# Side-chain changes in a minibinder against a Bacteroidota acyl-CoA thioester hydrolase

The target is an acyl-CoA thioester hydrolase from Bacteroidota, possibly a single domain of it.

Target sequence: MSAVFKSKVPIQVRFNDVDIIGHVSNTVYLNYYDAGKMDYFDQVIPEIDFSGLAVVGASIKIDYLKPIFMRYNIYVETRISVLGNKSFTMEHLLINSDNGDLLSTCTAVVVCFDIKAQTSCVIPDDWRKRIIEFEGEQLIIK

Starting binder, 74 residues: GEIFFEVVSSSGPSSYGYRLYLKLNIESEDTFSIKITVEKDGREVEVTLYFPKDDPSYKSKVKAAIDELMALLN

Here is the predicted structure of the unmutated complex.
Amino acid sequence: MSAVFKSKVPIQVRFNDVDIIGHVSNTVYLNYYDAGKMDYFDQVIPEIDFSGLAVVGASIKIDYLKPIFMRYNIYVETRISVLGNKSFTMEHLLINSDNGDLLSTCTAVVVCFDIKAQTSCVIPDDWRKRIIEFEGEQLIIK
Amino acid sequence: GEIFFEVVSSSGPSSYGYRLYLKLNIESEDTFSIKITVEKDGREVEVTLYFPKDDPSYKSKVKAAIDELMALLN
Repeated sequence: MSAVFKSKVPIQVRFNDVDIIGHVSNTVYLNYYDAGKMDYFDQVIPEIDFSGLAVVGASIKIDYLKPIFMRYNIYVETRISVLGNKSFTMEHLLINSDNGDLLSTCTAVVVCFDIKAQTSCVIPDDWRKRIIEFEGEQLIIK
Repeated sequence: GEIFFEVVSSSGPSSYGYRLYLKLNIESEDTFSIKITVEKDGREVEVTLYFPKDDPSYKSKVKAAIDELMALLN
């Protein structure tokens, strides 16, 4: 059964994203996935307050499947696949909207972090509730 | 003599493909590390960079290292 992605955000490829060879530089993909992450939270937890809390990427895995050129129309799909106590796993797809090509994938483990205490912390209950409601049965809860 | 060569495996266009893995670890109260692993075509290179907690340039150093590792596999 294929995973369902309910969050989608168009990405504007900018002139400065592209290297001398004419491709989007590989490290710029990190910025595109960050945009997907922020759009996800804007949709799922629109009242989210980052006062005192941060979300920190503990690990990131990116597969670069096809190059991206400046005039491509692309978007990022995002979901949370695993919800833990202090962390959650985000999955992203980077897709060419003109032809449906899968250009890249990303899996990121993200940790809730208490800025004042400088340590990881439990995911707030209202965040958990929203994520569970949004993702539904496909969400793996640990 | 005769020769032929051949090659490699790959699943088609994935021969462009790189895999990047980044892992952040807290090393001490005032230092952290980021392990950077890049893989292409069954070959793998990696480096671990160490940073003081307040290094404002760690992201640019990580990006530069990613580029160097990818170039090694080109």

Every structure and outcome here reflects a computed view of the interface, and none is a laboratory measurement.

## M70N

After M70N, the binder is predicted to lose affinity relative to the running best, here the starting design. M70, on the binder's first helix, lies against target N26 and Y64. With asparagine, the complex cannot be modelled reliably. A short polar side chain probably cannot replace methionine's flexible, nonpolar reach toward the tyrosine ring.

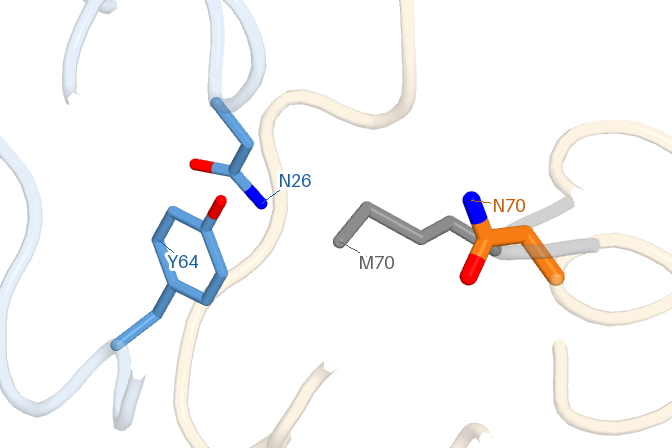
M70N beside target N26 and Y64, with the old side chain gray, the new one orange and target residues blue. These views use one predicted model apiece and draw its polar contacts as dashes; the text counts only contacts that most of the models share.

## L20F

Were the binder to take on L20F, the predicted result would be a large loss of binding. L20, on the binder's first strand, pairs its backbone with target I62 and rests against that residue. The mutant's placement is uncertain. Phenylalanine is also hydrophobic, so its bulk or rigid shape is the likelier problem.

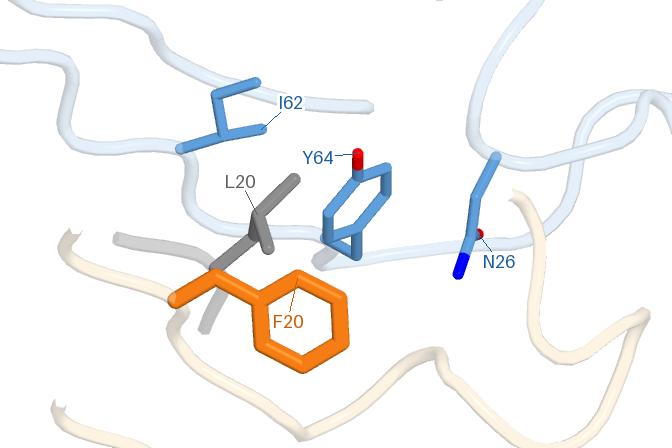
L20F with target N26, I62 and Y64.

## L22F and L24V

The pair L22F and L24V underperforms the running best in prediction. Both positions continue the binder's strand: L22 makes backbone hydrogen bonds with target I60, while L24 pairs with and touches target A58. No dependable pose emerges. One side chain grows as the other shrinks, and this mutant cannot separate their effects.

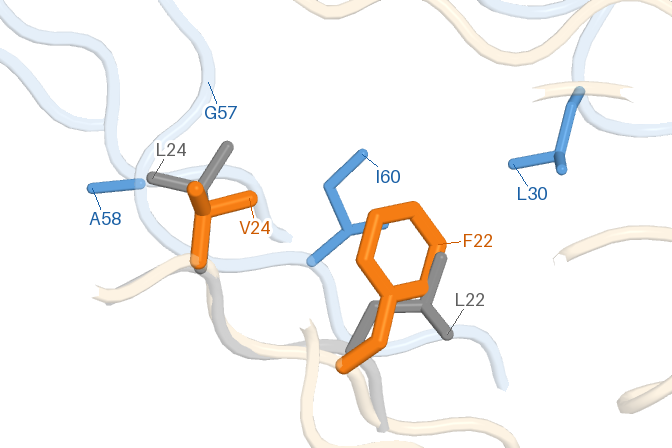
L22F and L24V with target L30, G57, A58 and I60.

## Y18N

In mutant Y18N, computed binding to the target is diminished. The binder's Y18 both pairs with the backbone of target Y64 and leans against that residue. Asparagine keeps the backbone bonding but gives up the side-chain contact, and the pose shifts. This suggests that the aromatic ring adds something strand pairing alone cannot supply.

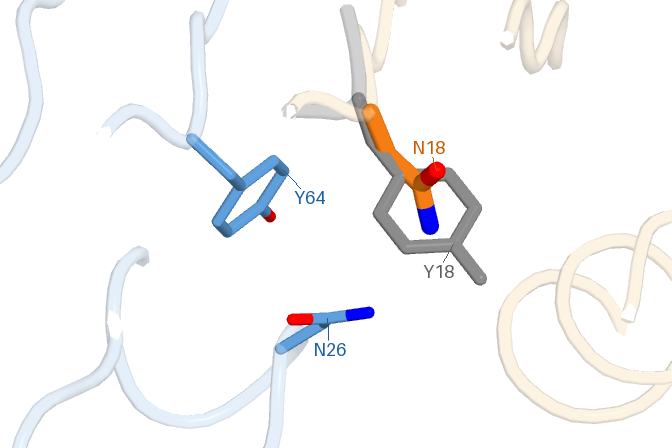
Y18N with target N26 and Y64.

## L20G

The expectation is that L20G greatly weakens binding. Glycine removes the binder side chain that meets target I62, and the model no longer settles on a pose. Glycine can still form backbone hydrogen bonds, but it buries little surface and tends to loosen a strand, either of which could explain the loss.

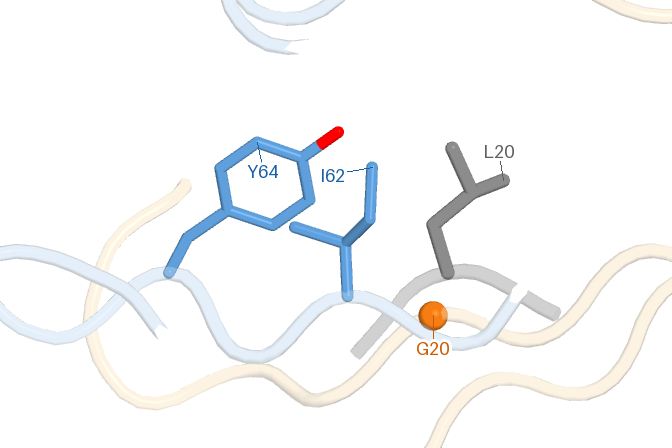
L20G with target I62 and Y64.

## L20I

With L20I, the binder shows a predicted drop in affinity, though a smaller one than with phenylalanine or glycine. Its position on the target is again uncertain. Isoleucine matches leucine in size but branches nearer the backbone. Together, these variants suggest that the space beside target I62 selects for leucine's shape as well as its hydrophobicity.

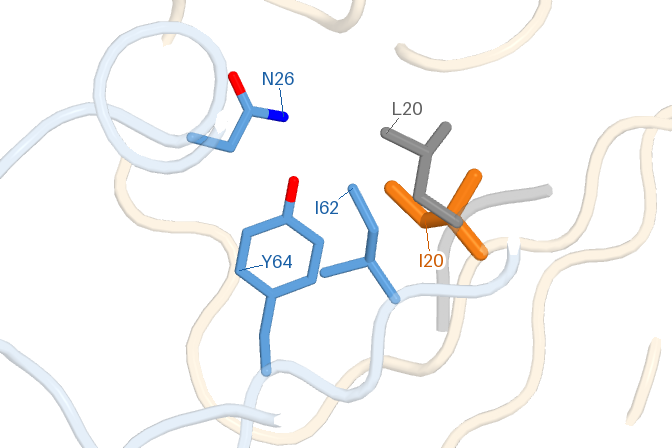
L20I with target N26, I62 and Y64.

## L22F

Taking on L22F alone would reduce modelled binding. Leucine at this binder position pairs with target I60, whereas the phenylalanine mutant has no trustworthy pose, perhaps because the ring crowds the paired strands. This change is enough to produce a loss without L24V, whose own effect remains unknown.

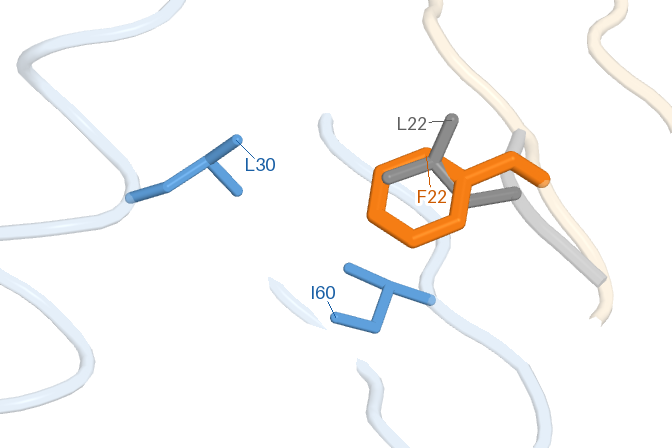
L22F with target L30 and I60.

## V7F

The change V7F outperforms the running best in prediction and is carried forward. Neither valine nor phenylalanine at this binder loop position holds a steady contact with the target. The pose shifts, however, and binder G17 gains a backbone hydrogen bond with target Y64, extending the strand pairing. The benefit may be indirect, since no contact of the ring explains it.

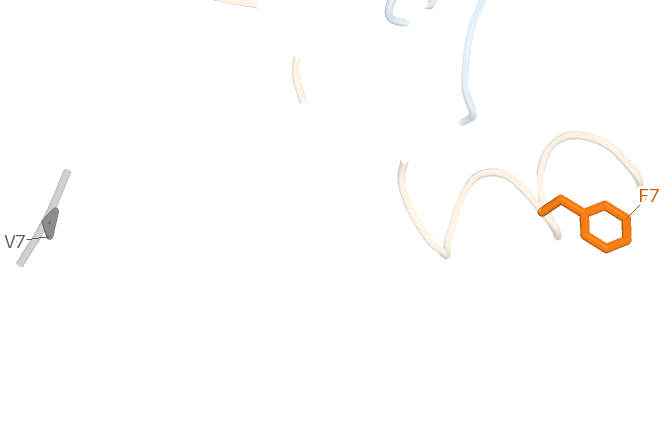
V7F, with the old binder laid onto the new pose and no target residue near enough to draw.

## E2P and I3F

In the mutant carrying E2P and I3F, predicted binding is enhanced, and both changes join the running best. Neither position in the binder's N-terminal loop previously had a steady target contact. Now P2 meets target M38 and F50, and F3 settles against target D34, K37, M38, F41 and V55, although binder I66 loses touch with target T27.

The newly covered patch is largely nonpolar, which plausibly suits proline and an aromatic ring. Neither change is tested alone, so the credit belongs to the pair.

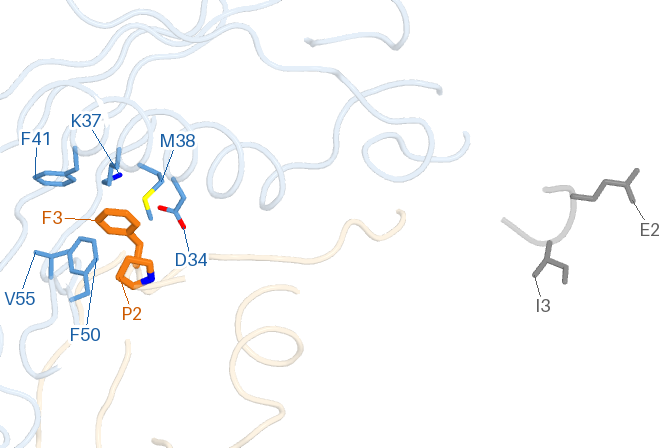
E2P and I3F with target D34, K37, M38, F41, F50 and V55, the old binder laid onto the new pose.

## F3Y and F7L

Together, F3Y and F7L are expected to weaken binding. In the running best, binder F3 occupies the patch around target F41, and binder F7 has come to rest on target T27 and L30, with a backbone hydrogen bond to target N31. Neither replacement keeps a steady contact. The pose shifts, and binder F5, S9 and S15 also lose contacts, while I66 regains target T27. An added hydroxyl at position 3 or a missing ring at position 7 could each unseat the loop.

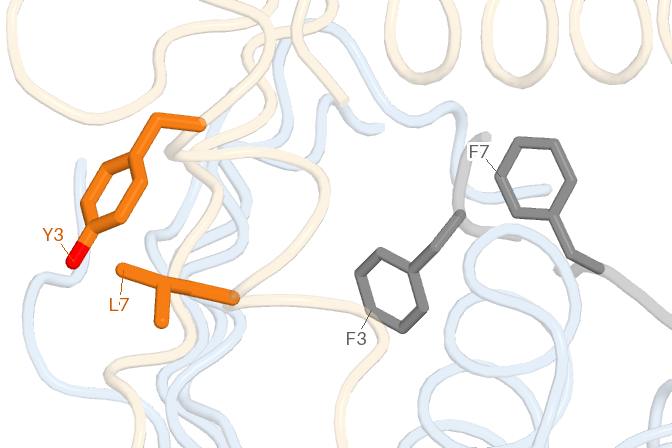
F3Y and F7L, with the old binder laid onto the new pose and no target residue near enough to draw.

## Y16P

After Y16P, the binder shows a predicted gain in affinity, and this mutant becomes the running best. Proline, in the loop just before the binder's strand, touches target L65, K66 and P67 as tyrosine did. The differences lie elsewhere: binder P13 and S15 gain backbone hydrogen bonds to target N26, and binder S14 bonds to target D19. Binder S15 and L20 lose contact with target Y64, and binder D67 loses its bond to N26. Proline restricts the backbone and may hold the loop in a shape suited to the new bonds.

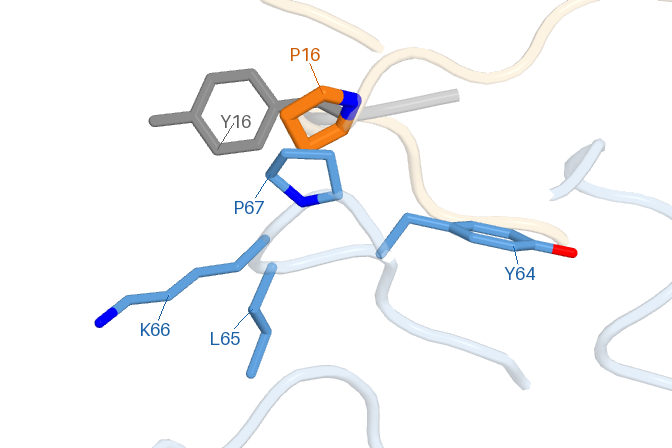
Y16P with target Y64, L65, K66 and P67.

## Y18Q and Y21E

Were the binder to adopt Y18Q and Y21E, computed binding would fall. Q18 keeps the backbone pairing with target Y64 and adds a hydrogen bond to target N26, but lacks tyrosine's side-chain contact with Y64. Binder Y21 lay against target K61, whereas E21 only grazes K61 and I60, and no salt bridge forms. Binder P16 also slips off target L65. The new polar groups apparently fail to repay the lost aromatic surface.

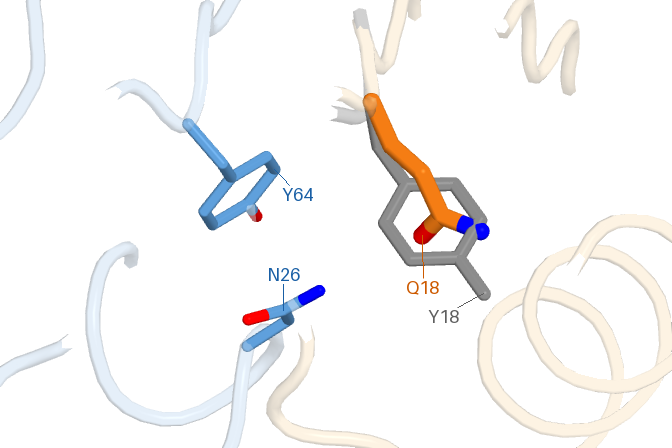
Y18Q with target N26 and Y64.

## Y18Q and D67N

The combination of Y18Q and D67N falls far below the running best in prediction. Q18 again trades contact with the side chain of target Y64 for a bond to target N26. Position 67, on the binder's helix, only brushes target T27 before and after. Binder L20 gains contact with Y64, but the loop loosens: F5 and S15 lose backbone bonds to target D34 and N26, respectively, and F7 leaves T27. The local contacts do not readily explain so large a loss.

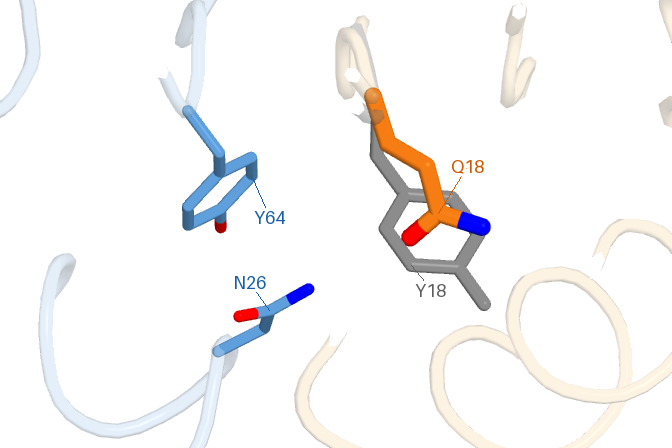
Y18Q beside target N26 and Y64.

## S14K and P16W

In the mutant with S14K and P16W, modelled binding is sharply diminished. Binder S14 bonded to target D19 and touched target H23, and lysine holds neither contact despite the aspartate's opposite charge. W16 keeps proline's partners and adds target H23 and Y64. Yet the pose shifts, binder P13 loses its bond to target N26, and binder F4 and F7 leave target D34 and T27. Either bulky replacement may distort a loop that relies on compact residues.

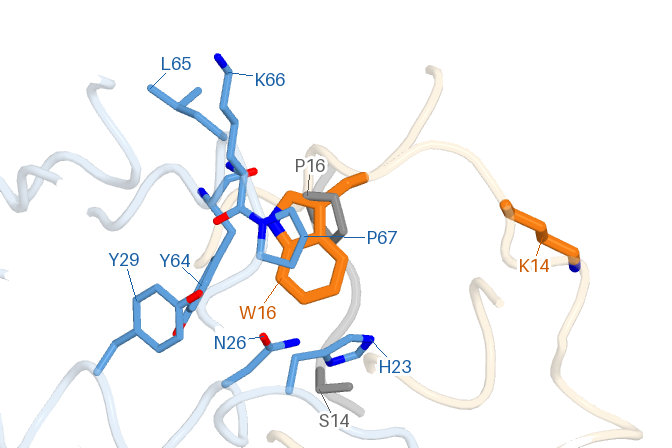
S14K and P16W with target H23, N26, Y29, Y64, L65, K66 and P67.

## L20F and D67W

The prediction is that L20F with D67W greatly weakens binding. Binder L20 paired with and touched target I62, while binder D67 had only glancing contact with target T27. The mutant cannot be placed with confidence. L20F alone caused a similar loss in the starting design, so it may suffice here, and little can be concluded about the tryptophan.

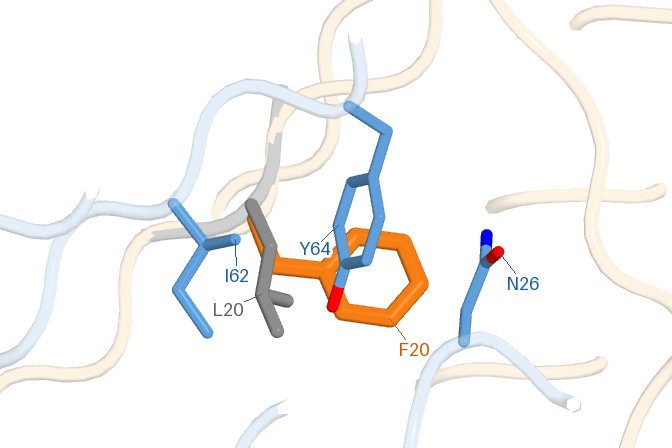
L20F beside target N26, I62 and Y64.

## D67N

After D67N alone, predicted affinity is about level with the running best, which stays in place. Asparagine skims target T27 as aspartate did. Binder K63 gains a hydrogen bond to target N31, while binder F7 loses its contacts with target T27, L30 and N31. The charge at position 67 seems dispensable, which points to Y18Q, alone or through the combination, as the source of their earlier joint loss.

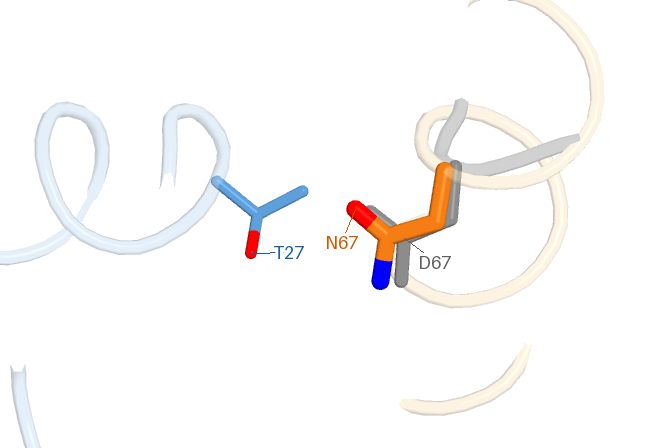
D67N with target T27.

## F5A and K23R

Introducing F5A and K23R would bring a large predicted loss of binding. Binder F5 made a backbone hydrogen bond to target D34, and A5 has no steady contact. On the binder's strand, R23 remains as marginal to target A58 and S59 as lysine was. The pose shifts, with binder F4 leaving D34 and binder F7 leaving target T27 and L30. The F5 ring may brace the loop, though the two changes are not separated.

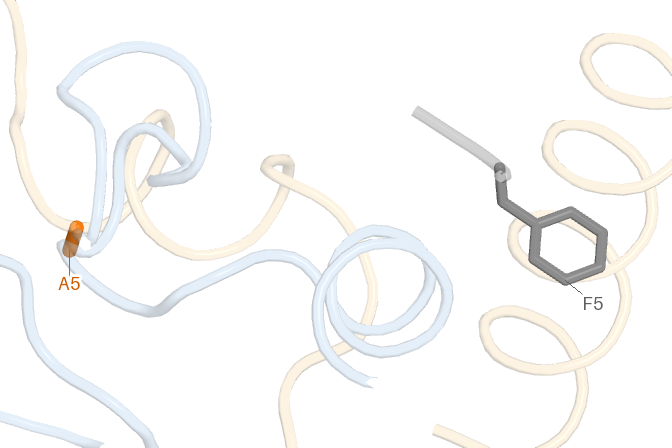
F5A, with the old binder laid onto the new pose and no target residue near enough to draw.

## D67E

The change D67E roughly matches the running best in prediction and is not carried forward. Glutamate keeps the charge and lengthens the side chain, yet still makes only slight contact with target T27. Like the asparagine mutant, it suggests that this binder position is peripheral and tolerates modest polar changes.

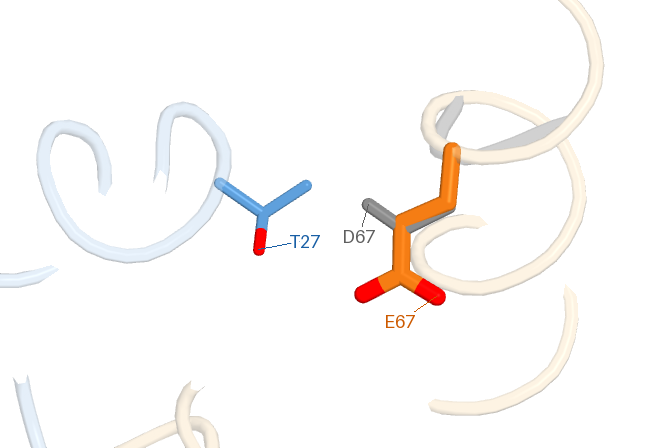
D67E with target T27.

## What the target asks of a binder

The best design carries E2P, I3F, V7F and Y16P. It is predicted to bind far better than the starting design, with a confidently modelled interface.

Final binder sequence: GPFFFEFVSSSGPSSPGYRLYLKLNIESEDTFSIKITVEKDGREVEVTLYFPKDDPSYKSKVKAAIDELMALLN

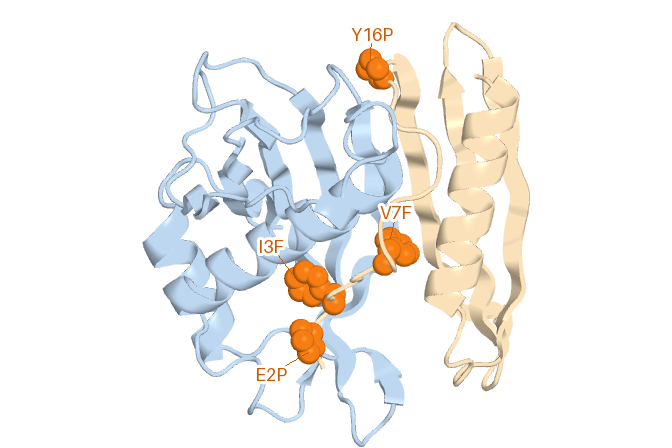
The final complex, with the target pale blue, the binder pale orange and side chains that differ from the start as orange spheres.

The predictions favor a binder strand that pairs with target A58, I60, I62 and Y64. On the binder, they favor leucine at positions 20 and 22, tyrosine at 18 against target Y64, and methionine at 70 over target N26 and Y64. Binder L24 completes the pairing, Y21 lies along target K61, and R19 forms a salt bridge with target D63, though none of these three is tested alone.

Ahead of the strand, the predictions favor an aromatic-rich binder loop. F3, introduced with P2, covers target K37, F41 and V55, F4 and F5 meet target D34, and F7 lies on target T27 and L30. Compact residues follow, with P16 against target L65, K66 and P67, S14 bonding to target D19, and the backbones of P13 and S15 bonding to target N26.

The predictions disfavor reshaping binder L20, enlarging L22, and placing polar amides at 18 or 70. They also disfavor the paired changes that replace the loop's phenylalanines or add bulk at 14 and 16. Binder position 67, by contrast, accepts aspartate, asparagine or glutamate about equally.